The target was phospholipase D from Corallococcus.

Target sequence: MNFEAFPVSEGMLLHDGDYAPFAASWFALARKRLWVSVFIIDTRVLKDPLRSVRGLVEQLAQARWRNVDVRVLVGVSDTPEVHIANTTSALYMRELGLPVRLFHSERHVSTHSKFVIVDDRVLLGSHNWTHSAFHVSHEDSLAVNSPQLAMGLGRDFDRLWAEGARKSEAAHAS

Starting minibinder sequence: SLRQAAEEAKAVLSKVFAVERKILRNGGGASPEDRERLEELEAEFAPKNKPFKREDDRVFFLIDYDQ

Computed backbone of the complex, before any changes:
Amino acid sequence: MNFEAFPVSEGMLLHDGDYAPFAASWFALARKRLWVSVFIIDTRVLKDPLRSVRGLVEQLAQARWRNVDVRVLVGVSDTPEVHIANTTSALYMRELGLPVRLFHSERHVSTHSKFVIVDDRVLLGSHNWTHSAFHVSHEDSLAVNSPQLAMGLGRDFDRLWAEGARKSEAAHAS
Amino acid sequence: SLRQAAEEAKAVLSKVFAVERKILRNGGGASPEDRERLEELEAEFAPKNKPFKREDDRVFFLIDYDQ
Repeated sequence: MNFEAFPVSEGMLLHDGDYAPFAASWFALARKRLWVSVFIIDTRVLKDPLRSVRGLVEQLAQARWRNVDVRVLVGVSDTPEVHIANTTSALYMRELGLPVRLFHSERHVSTHSKFVIVDDRVLLGSHNWTHSAFHVSHEDSLAVNSPQLAMGLGRDFDRLWAEGARKSEAAHAS
Repeated sequence: SLRQAAEEAKAVLSKVFAVERKILRNGGGASPEDRERLEELEAEFAPKNKPFKREDDRVFFLIDYDQ
């Protein structure tokens, strides 16, 4: 078993409602990549009354328009409400031109990760991209500057991204 | 066919998105009629969005059919 320590600088703890406006500020400044891994996302208008989730998604679309490498990996769930939220939101984001894949892995049923890589910075913590996470529940996430951590998480993201939609398309071949 | 089923599911979602755009253009307040319409569309969408072929402990989503 090998552990890799990652140096970090300028760590910021984001409680509860601090996440969304902070993330939006980082997304607006993204230059190279903006990779999102979330377990639950819910962009449906009636489930996002303050538009906090849609606001972050719109920042992703703006970054894509600026030619930032934007990618969104969304979890899967047998829970009907989560399943509907994630699939509706995935298709909505795809209509905006965003590259979105539903999680698929040979070893894991889903991803429960909640992290974002913005260039050499990382957001990682408990926040799903839902109205509840941004306005109702107690949540904690950490924001750090760490090229090394961004690279390490990025390798995991790349592997899961490559496994994503390819298997779904193969399942349709028969 | 899976292609037809995926097209039908995406067609229902397109109607959902159209109602949502209407709500957003009107300042984000959904009328009772718009709320009811979204509920009807979601009820139509849910059975078309069932997970398919859970072989290999994997969940396949109809909306990922690429066509």

All structures and binding effects described here were inferred by computation, not observed in experiments.

The first design made the replacements Ile23Glu/Asn49Gln/Phe60Val in the starting binder. Ile23 had packed against target Val45, Asn49 had hydrogen-bonded to target His83 and Thr87, and Phe60 had touched target Ser168. The predicted affinity fell far below that of the parent sequence, meaning the best design so far. No reliable binding pose emerged, so the loss could not be traced to any one replacement.

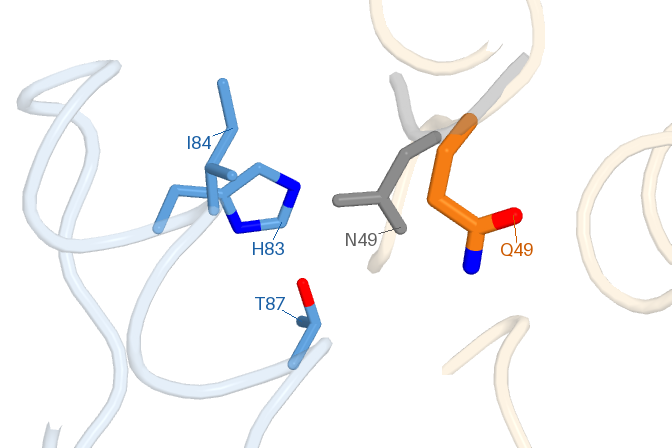
Asn49Gln is laid onto the parent's pose beside target His83, Ile84 and Thr87, with the old side chain gray, the new one orange and target residues blue. Throughout, dashed lines are the polar contacts of just the one model drawn; the description keeps to bonds found in a majority of the models.

Leu13Met/Glu20Gln changed the binder's first helix. Leu13 had rested on target Thr88 and Leu91, while Glu20 had formed a salt bridge with target Arg54 and a hydrogen bond to the backbone of target Val45. The computed binding outlook was strongly negative. In a shifted pose, Met13 kept both packing partners, but Gln20 merely leaned on Val45. Losing the two polar interactions was the likelier cause.

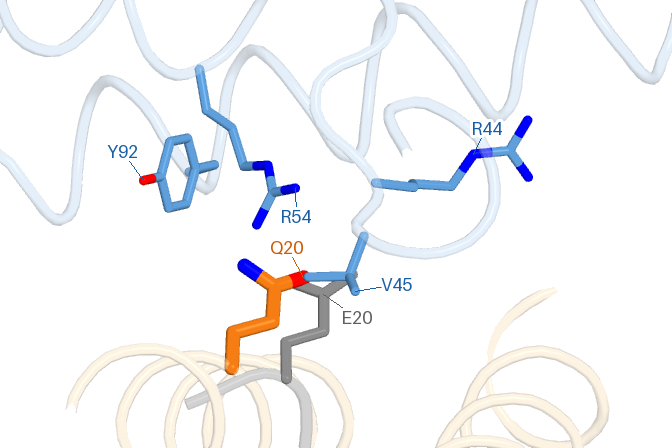
Glu20Gln is shown with target Arg44, Val45, Arg54 and Tyr92.

Phe17Leu/Glu20Arg replaced a ring that lay across target Thr88, Leu91, Tyr92 and Glu95, along with the glutamate paired with target Arg54. The combination greatly weakened predicted binding. The binder could not be placed with confidence, plausibly because Arg20 brought a positive charge to an already positive patch.

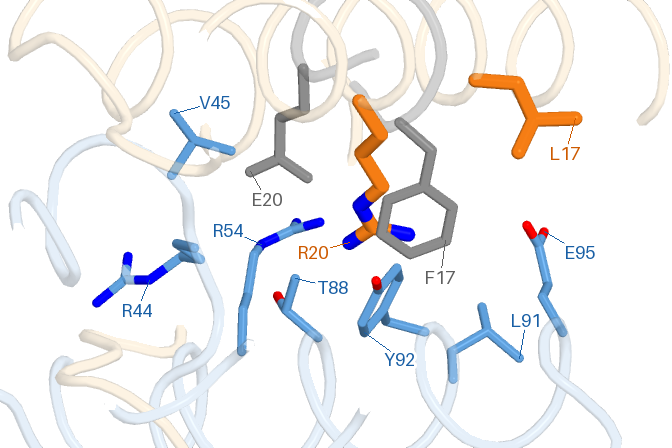
Phe17Leu/Glu20Arg is overlaid on the parent's pose near target Arg54, Leu91, Tyr92 and Glu95.

Phe17Leu/Pro51Trp removed the same ring together with a second-helix proline that touched target His83. With these introduced, modelled binding stayed about level, and the parent sequence was kept. Leu17 held all the ring's partners except Thr88, and Trp51 only grazed target Asp78. The pose moved, and a new salt bridge from binder Arg21 to target Glu95 may have offset the lost packing.

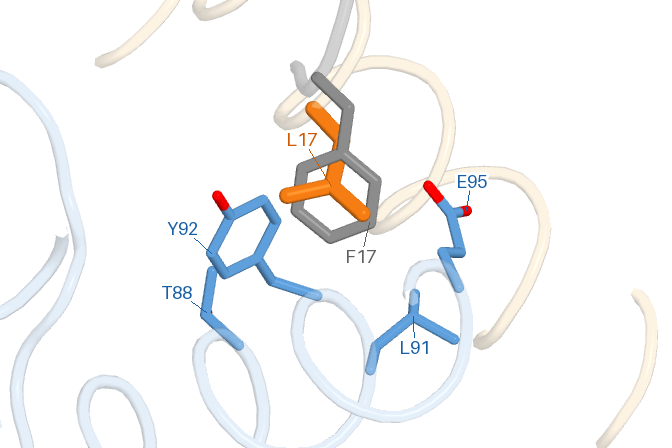
Phe17Leu is shown against target Thr88, Leu91, Tyr92 and Glu95.

Glu42Val/Phe45Tyr was tried in the second helix, where Glu42 had paired with target Arg44 and Phe45 had brushed target Thr87 and Thr88. Binding dropped sharply in the model. The binder shifted, with Tyr45 packing on target Ile84 and hydrogen-bonding to Thr87, while Val42 scarcely reached Ile84. The new contacts apparently could not make up for the missing salt bridge.

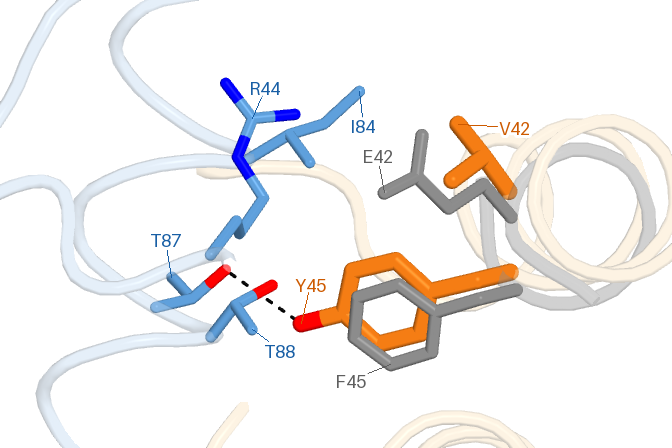
Glu42Val/Phe45Tyr is shown with target Arg44, Ile84, Thr87 and Thr88.

Leu62Glu altered a third-helix residue with no lasting target contact. It left the binder's predicted hold tighter, and this design became the parent sequence. Glu62 found no regular partner either, but the pose adjusted so that binder Phe60 met target Lys167 and binder Asp66 formed a salt bridge with target Arg94. The benefit therefore seemed indirect.

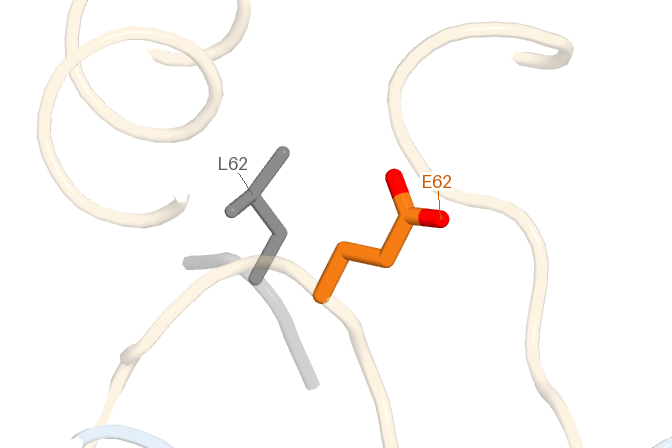
Leu62Glu is shown with no target residue near enough to draw.

Lys10Gln replaced a first-helix lysine that lay against target Leu91. The computed affinity trailed that of the parent sequence. Gln10 made no persistent contact, and packing was also lost between binder Phe45 and target Ile84 and between binder Asn49 and target Thr87. Lysine's long hydrocarbon stem may have helped seat the binder along this target helix.

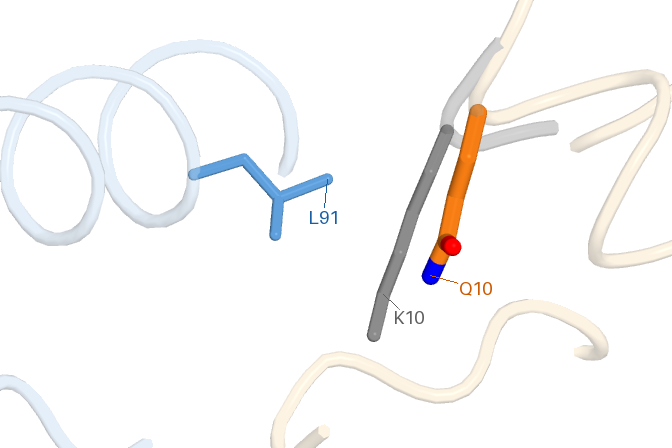
Lys10Gln is shown beside target Leu91.

Asp56Ile/Tyr65Gln/Asp66Phe changed the third helix and tail. Asp56 had skimmed target Val109, Tyr65 had packed on target Leu91 and bonded through its backbone to target Arg94, and Asp66 had paired with that arginine. The outlook for binding was predicted to be negative. Ile56 and Phe66 had no stable partners, Gln65 hardly reached target His172, and binder Phe60 and Phe61 lost packing as the pose moved. Releasing the tail from Arg94 probably contributed.

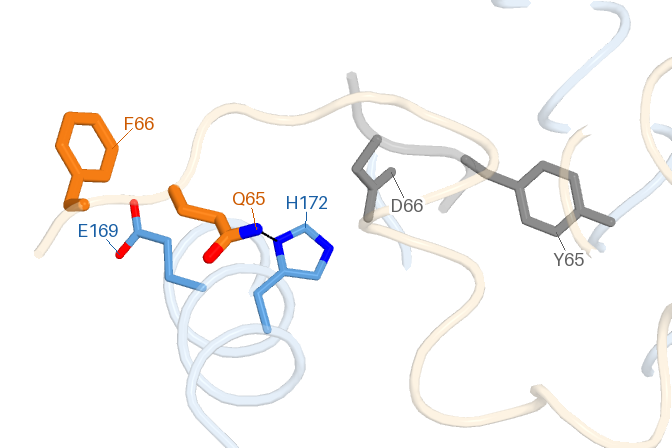
Tyr65Gln/Asp66Phe is shown near target Glu169 and His172, with the old binder laid onto the new pose.

Glu20Lys reversed the charge of the residue that engaged target Arg54 and the Val45 backbone. This single replacement severely weakened modelled binding. No dependable pose was found. Lysine can neither pair with arginine nor accept a hydrogen bond through its charged side chain, which likely explained the loss.

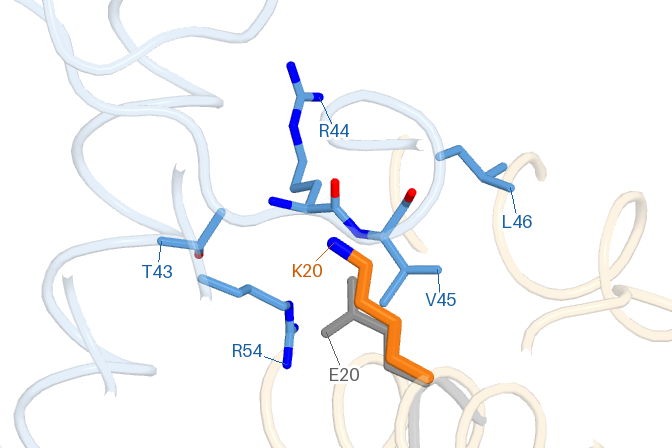
Glu20Lys is overlaid on the parent's pose near target Arg44, Val45 and Arg54.

Asn49Gln/Tyr65Trp/Asp66Ser replaced the asparagine bonded to target His83 and Thr87, plus the tail residues on target Leu91 and Arg94. Once these were introduced, the prediction was much looser binding. Gln49 still bonded to His83 but not Thr87, and binder Pro51 came off His83. Trp65 kept the tyrosine's contacts and added target Leu102, while Ser66 traded the salt bridge for a hydrogen bond to target His172. Either the longer side chain at 49 or the lost charge pair could have been responsible.

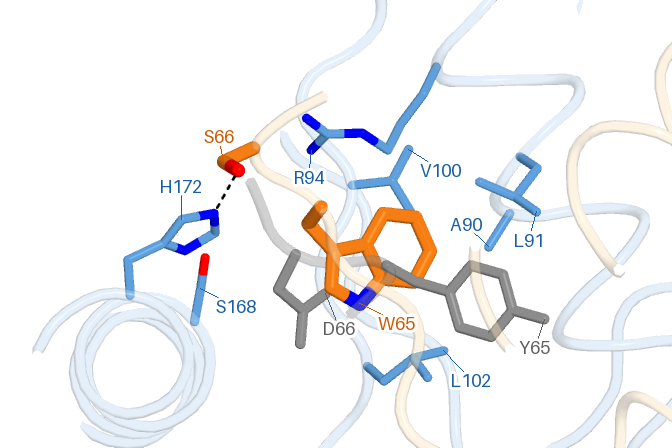
Tyr65Trp/Asp66Ser is shown with target Leu91, Arg94, Leu102 and His172.

Glu20Arg was tried alone, again removing the carboxylate that linked target Arg54 and Val45. Computed binding fell steeply. The complex had no trustworthy pose, consistent with repulsion from target Arg44 and Arg54. This replacement evidently did not need Phe17Leu alongside it to do harm.

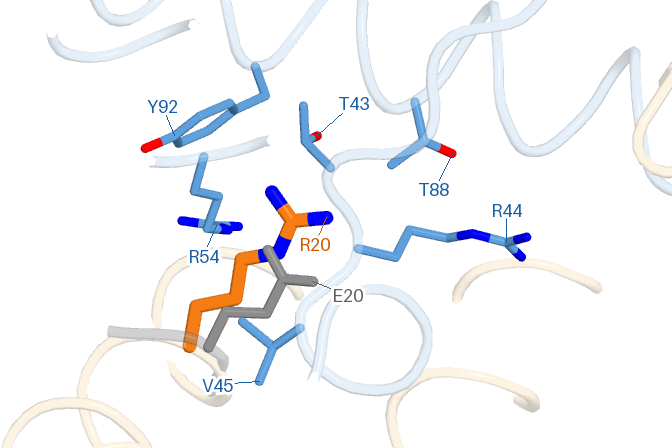
Glu20Arg is overlaid on the parent's pose near target Arg44, Val45, Arg54 and Tyr92.

In Ile23Ala/Leu24Phe/Pro51Arg, the first two old residues had covered target Val45, Leu24 had also touched target Arg51, and Pro51 had met target Asp78 and His83. The replacements left the expected hold far looser than the parent's. In an altered pose, Ala23 made only glancing contact with Val45, Phe24 left it to lie on target Arg51, Arg54 and Glu58, and Arg51 of the binder found no steady partner. Uncovering Val45 was one plausible cost.

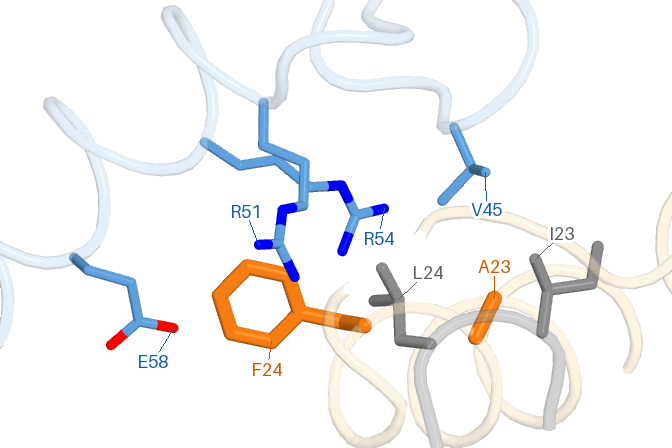
Ile23Ala/Leu24Phe is shown with target Val45, Arg51, Arg54 and Glu58.

Ile23Leu changed only the branching of a side chain resting on target Val45. Its predicted affinity was below that of the parent sequence. Leu23 still packed there. Farther away, binder Asn49 lost its packing on target Thr87, and binder Asp64 took over from Phe60 at target Lys167. The local contacts did not explain the result.

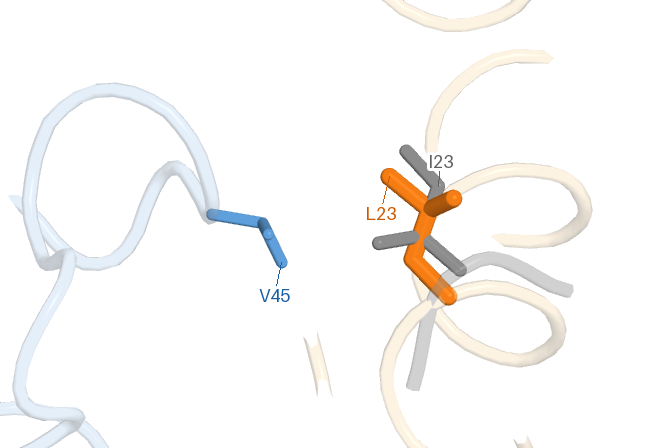
Ile23Leu is shown beside target Val45.

Lys10Val/Glu20Ile put hydrophobic residues in place of the lysine on target Leu91 and the glutamate on target Val45 and Arg54. The modelled outlook for binding was very poor. No convincing pose was obtained. Isoleucine can make neither of glutamate's polar interactions, which probably mattered, although Val10 may have added to the loss.

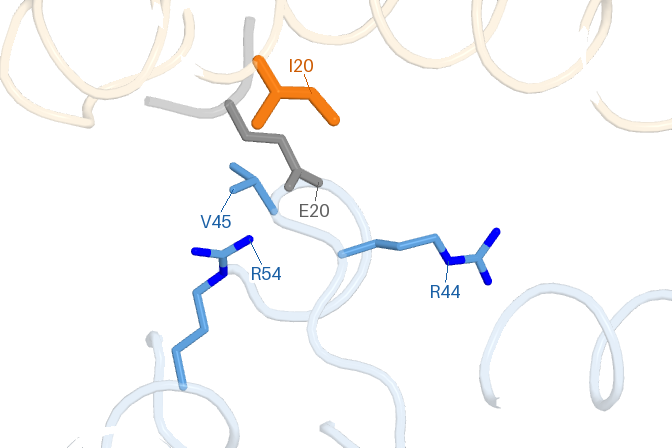
Glu20Ile is overlaid on the parent's pose near target Arg44, Val45 and Arg54.

Leu24Glu/Asn49Met replaced the leucine on target Val45 and Arg51 and the asparagine bonded to target His83 and Thr87. Together they weakened predicted binding. Glu24 kept the packing and gained salt bridges to target Arg51 and Arg54, though it sat near the like charge of target Glu58. Met49 touched His83 and Thr87 without hydrogen bonds. Those missing bonds, or the nearby repulsion, may have outweighed the new charge pairs.

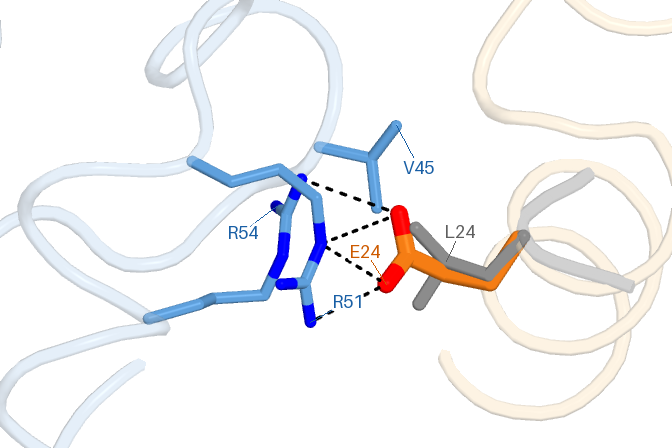
Leu24Glu is shown with target Val45, Arg51 and Arg54.

Ser14Arg/Lys53Ala/Glu62Leu changed all three helices. Ser14 had only just reached target Glu95, Lys53 had formed a salt bridge with target Asp78, and Glu62 had lacked a partner. Introducing them gave tighter computed binding, and this design became the parent sequence, with the original leucine back at 62. Arg14 packed against Glu95 and formed a salt bridge with it, while Ala53 and Leu62 made no sustained contact. The pose shifted, and binder Tyr65 left target Leu91. The new charge pair was a plausible source of the gain, but it was not tested alone.

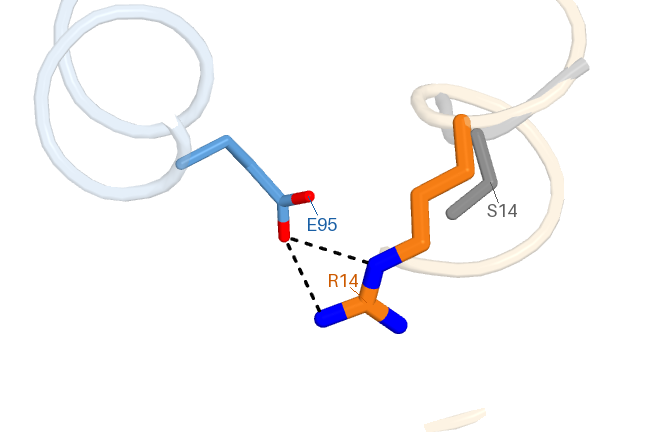
Ser14Arg is shown beside target Glu95.

Lys10Gln/Asn49Asp/Ile63Glu was tried next. Lys10 had touched target Leu91, Asn49 had bonded to target His83 and Thr87, and Ile63 in the tail had packed on target Thr87 and Leu102. Binding dropped heavily, according to the model. Gln10 stayed on Leu91 and Glu63 paired with target Arg94, but Asp49 disengaged, and binder Phe61 slid off target Val76 and His83. Two new carboxylates may have been poorly suited to the largely uncharged surface around Thr87.

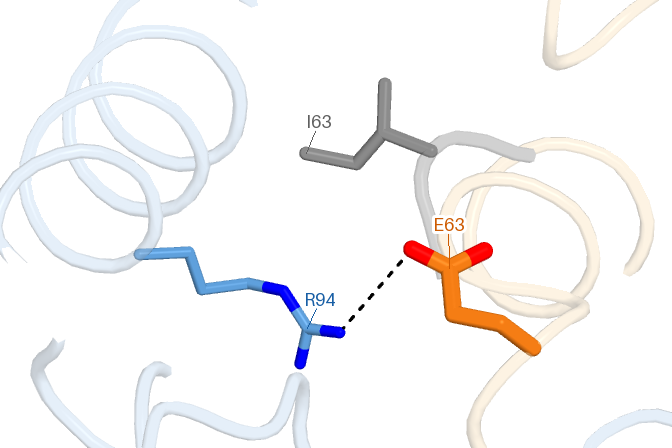
Ile63Glu is shown with target Arg94, with the old binder laid onto the new pose.

Leu24Glu/Asn49Ser replaced a leucine that now touched target Val45, Arg51 and Arg54, and the asparagine on target His83 and Thr87. The pair left the predicted hold tighter than the parent's and was carried forward. Glu24 formed salt bridges with both arginines while still packing on Val45, and Ser49 kept the backbone hydrogen bond to His83. The pose shifted, costing binder Gly28 its backbone bond to target Arg51. The contrast with Leu24Glu/Asn49Met suggested that serine fitted better than methionine, although the parent sequences also differed.

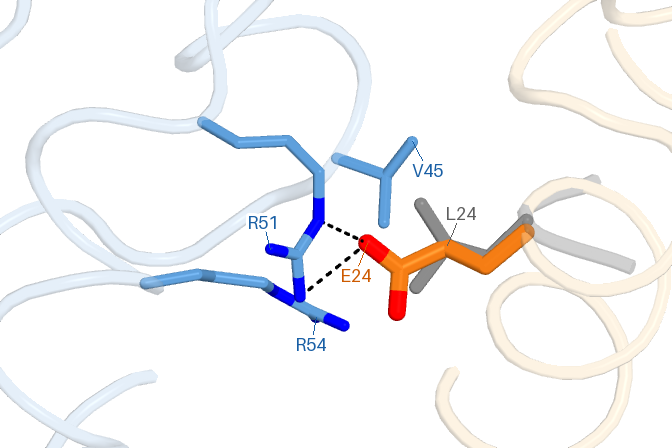
Leu24Glu is shown among target Val45, Arg51 and Arg54.

That design was the best overall. It differed from the start by Ser14Arg/Leu24Glu/Asn49Ser/Lys53Ala and was predicted to bind far better, with a confidently modelled interface.

Final sequence: SLRQAAEEAKAVLRKVFAVERKIERNGGGASPEDRERLEELEAEFAPKSKPFAREDDRVFFLIDYDQ

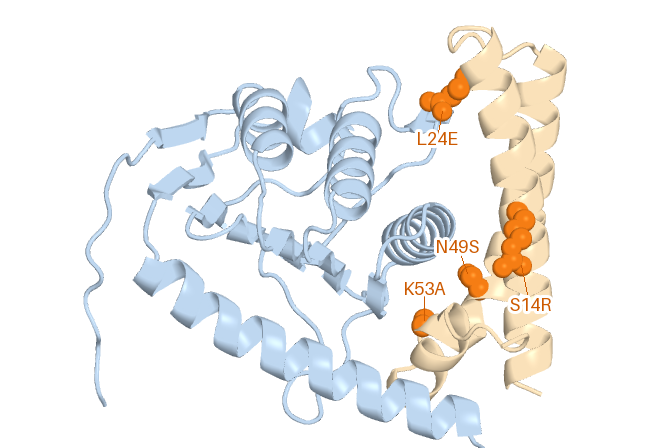
The final complex is shown with the target pale blue, the binder pale orange and the side chains that differ from the start as orange spheres.

The predictions favored acidic binder residues facing the target's arginine cluster: Glu20 at Arg54, Glu24 at Arg51 and Arg54, and Glu42 at Arg44. Beside these they favored aliphatic packing, with binder Ile23 on target Val45 and binder Leu38 on target Leu46. Along the target helix from His83 to Glu95, binder Lys10, Leu13, Phe17 and Phe45 supplied nonpolar surface, Arg14 supplied a positive partner for Glu95, and a small, neutral, polar residue suited position 49. In the final pose, binder Arg58 and Leu62 packed around target Leu102 and binder Asp56 paired with target Lys167, though contacts in this region varied between designs.

The clearest thing to avoid was replacing binder Glu20, since every design that did so was predicted to bind far worse. Lys10Gln and Ile23Leu were each disfavored alone. On weaker evidence from combined replacements, the predictions also argued against removing the binder's acids at 42 or 66, and against glutamine, methionine or aspartate at 49.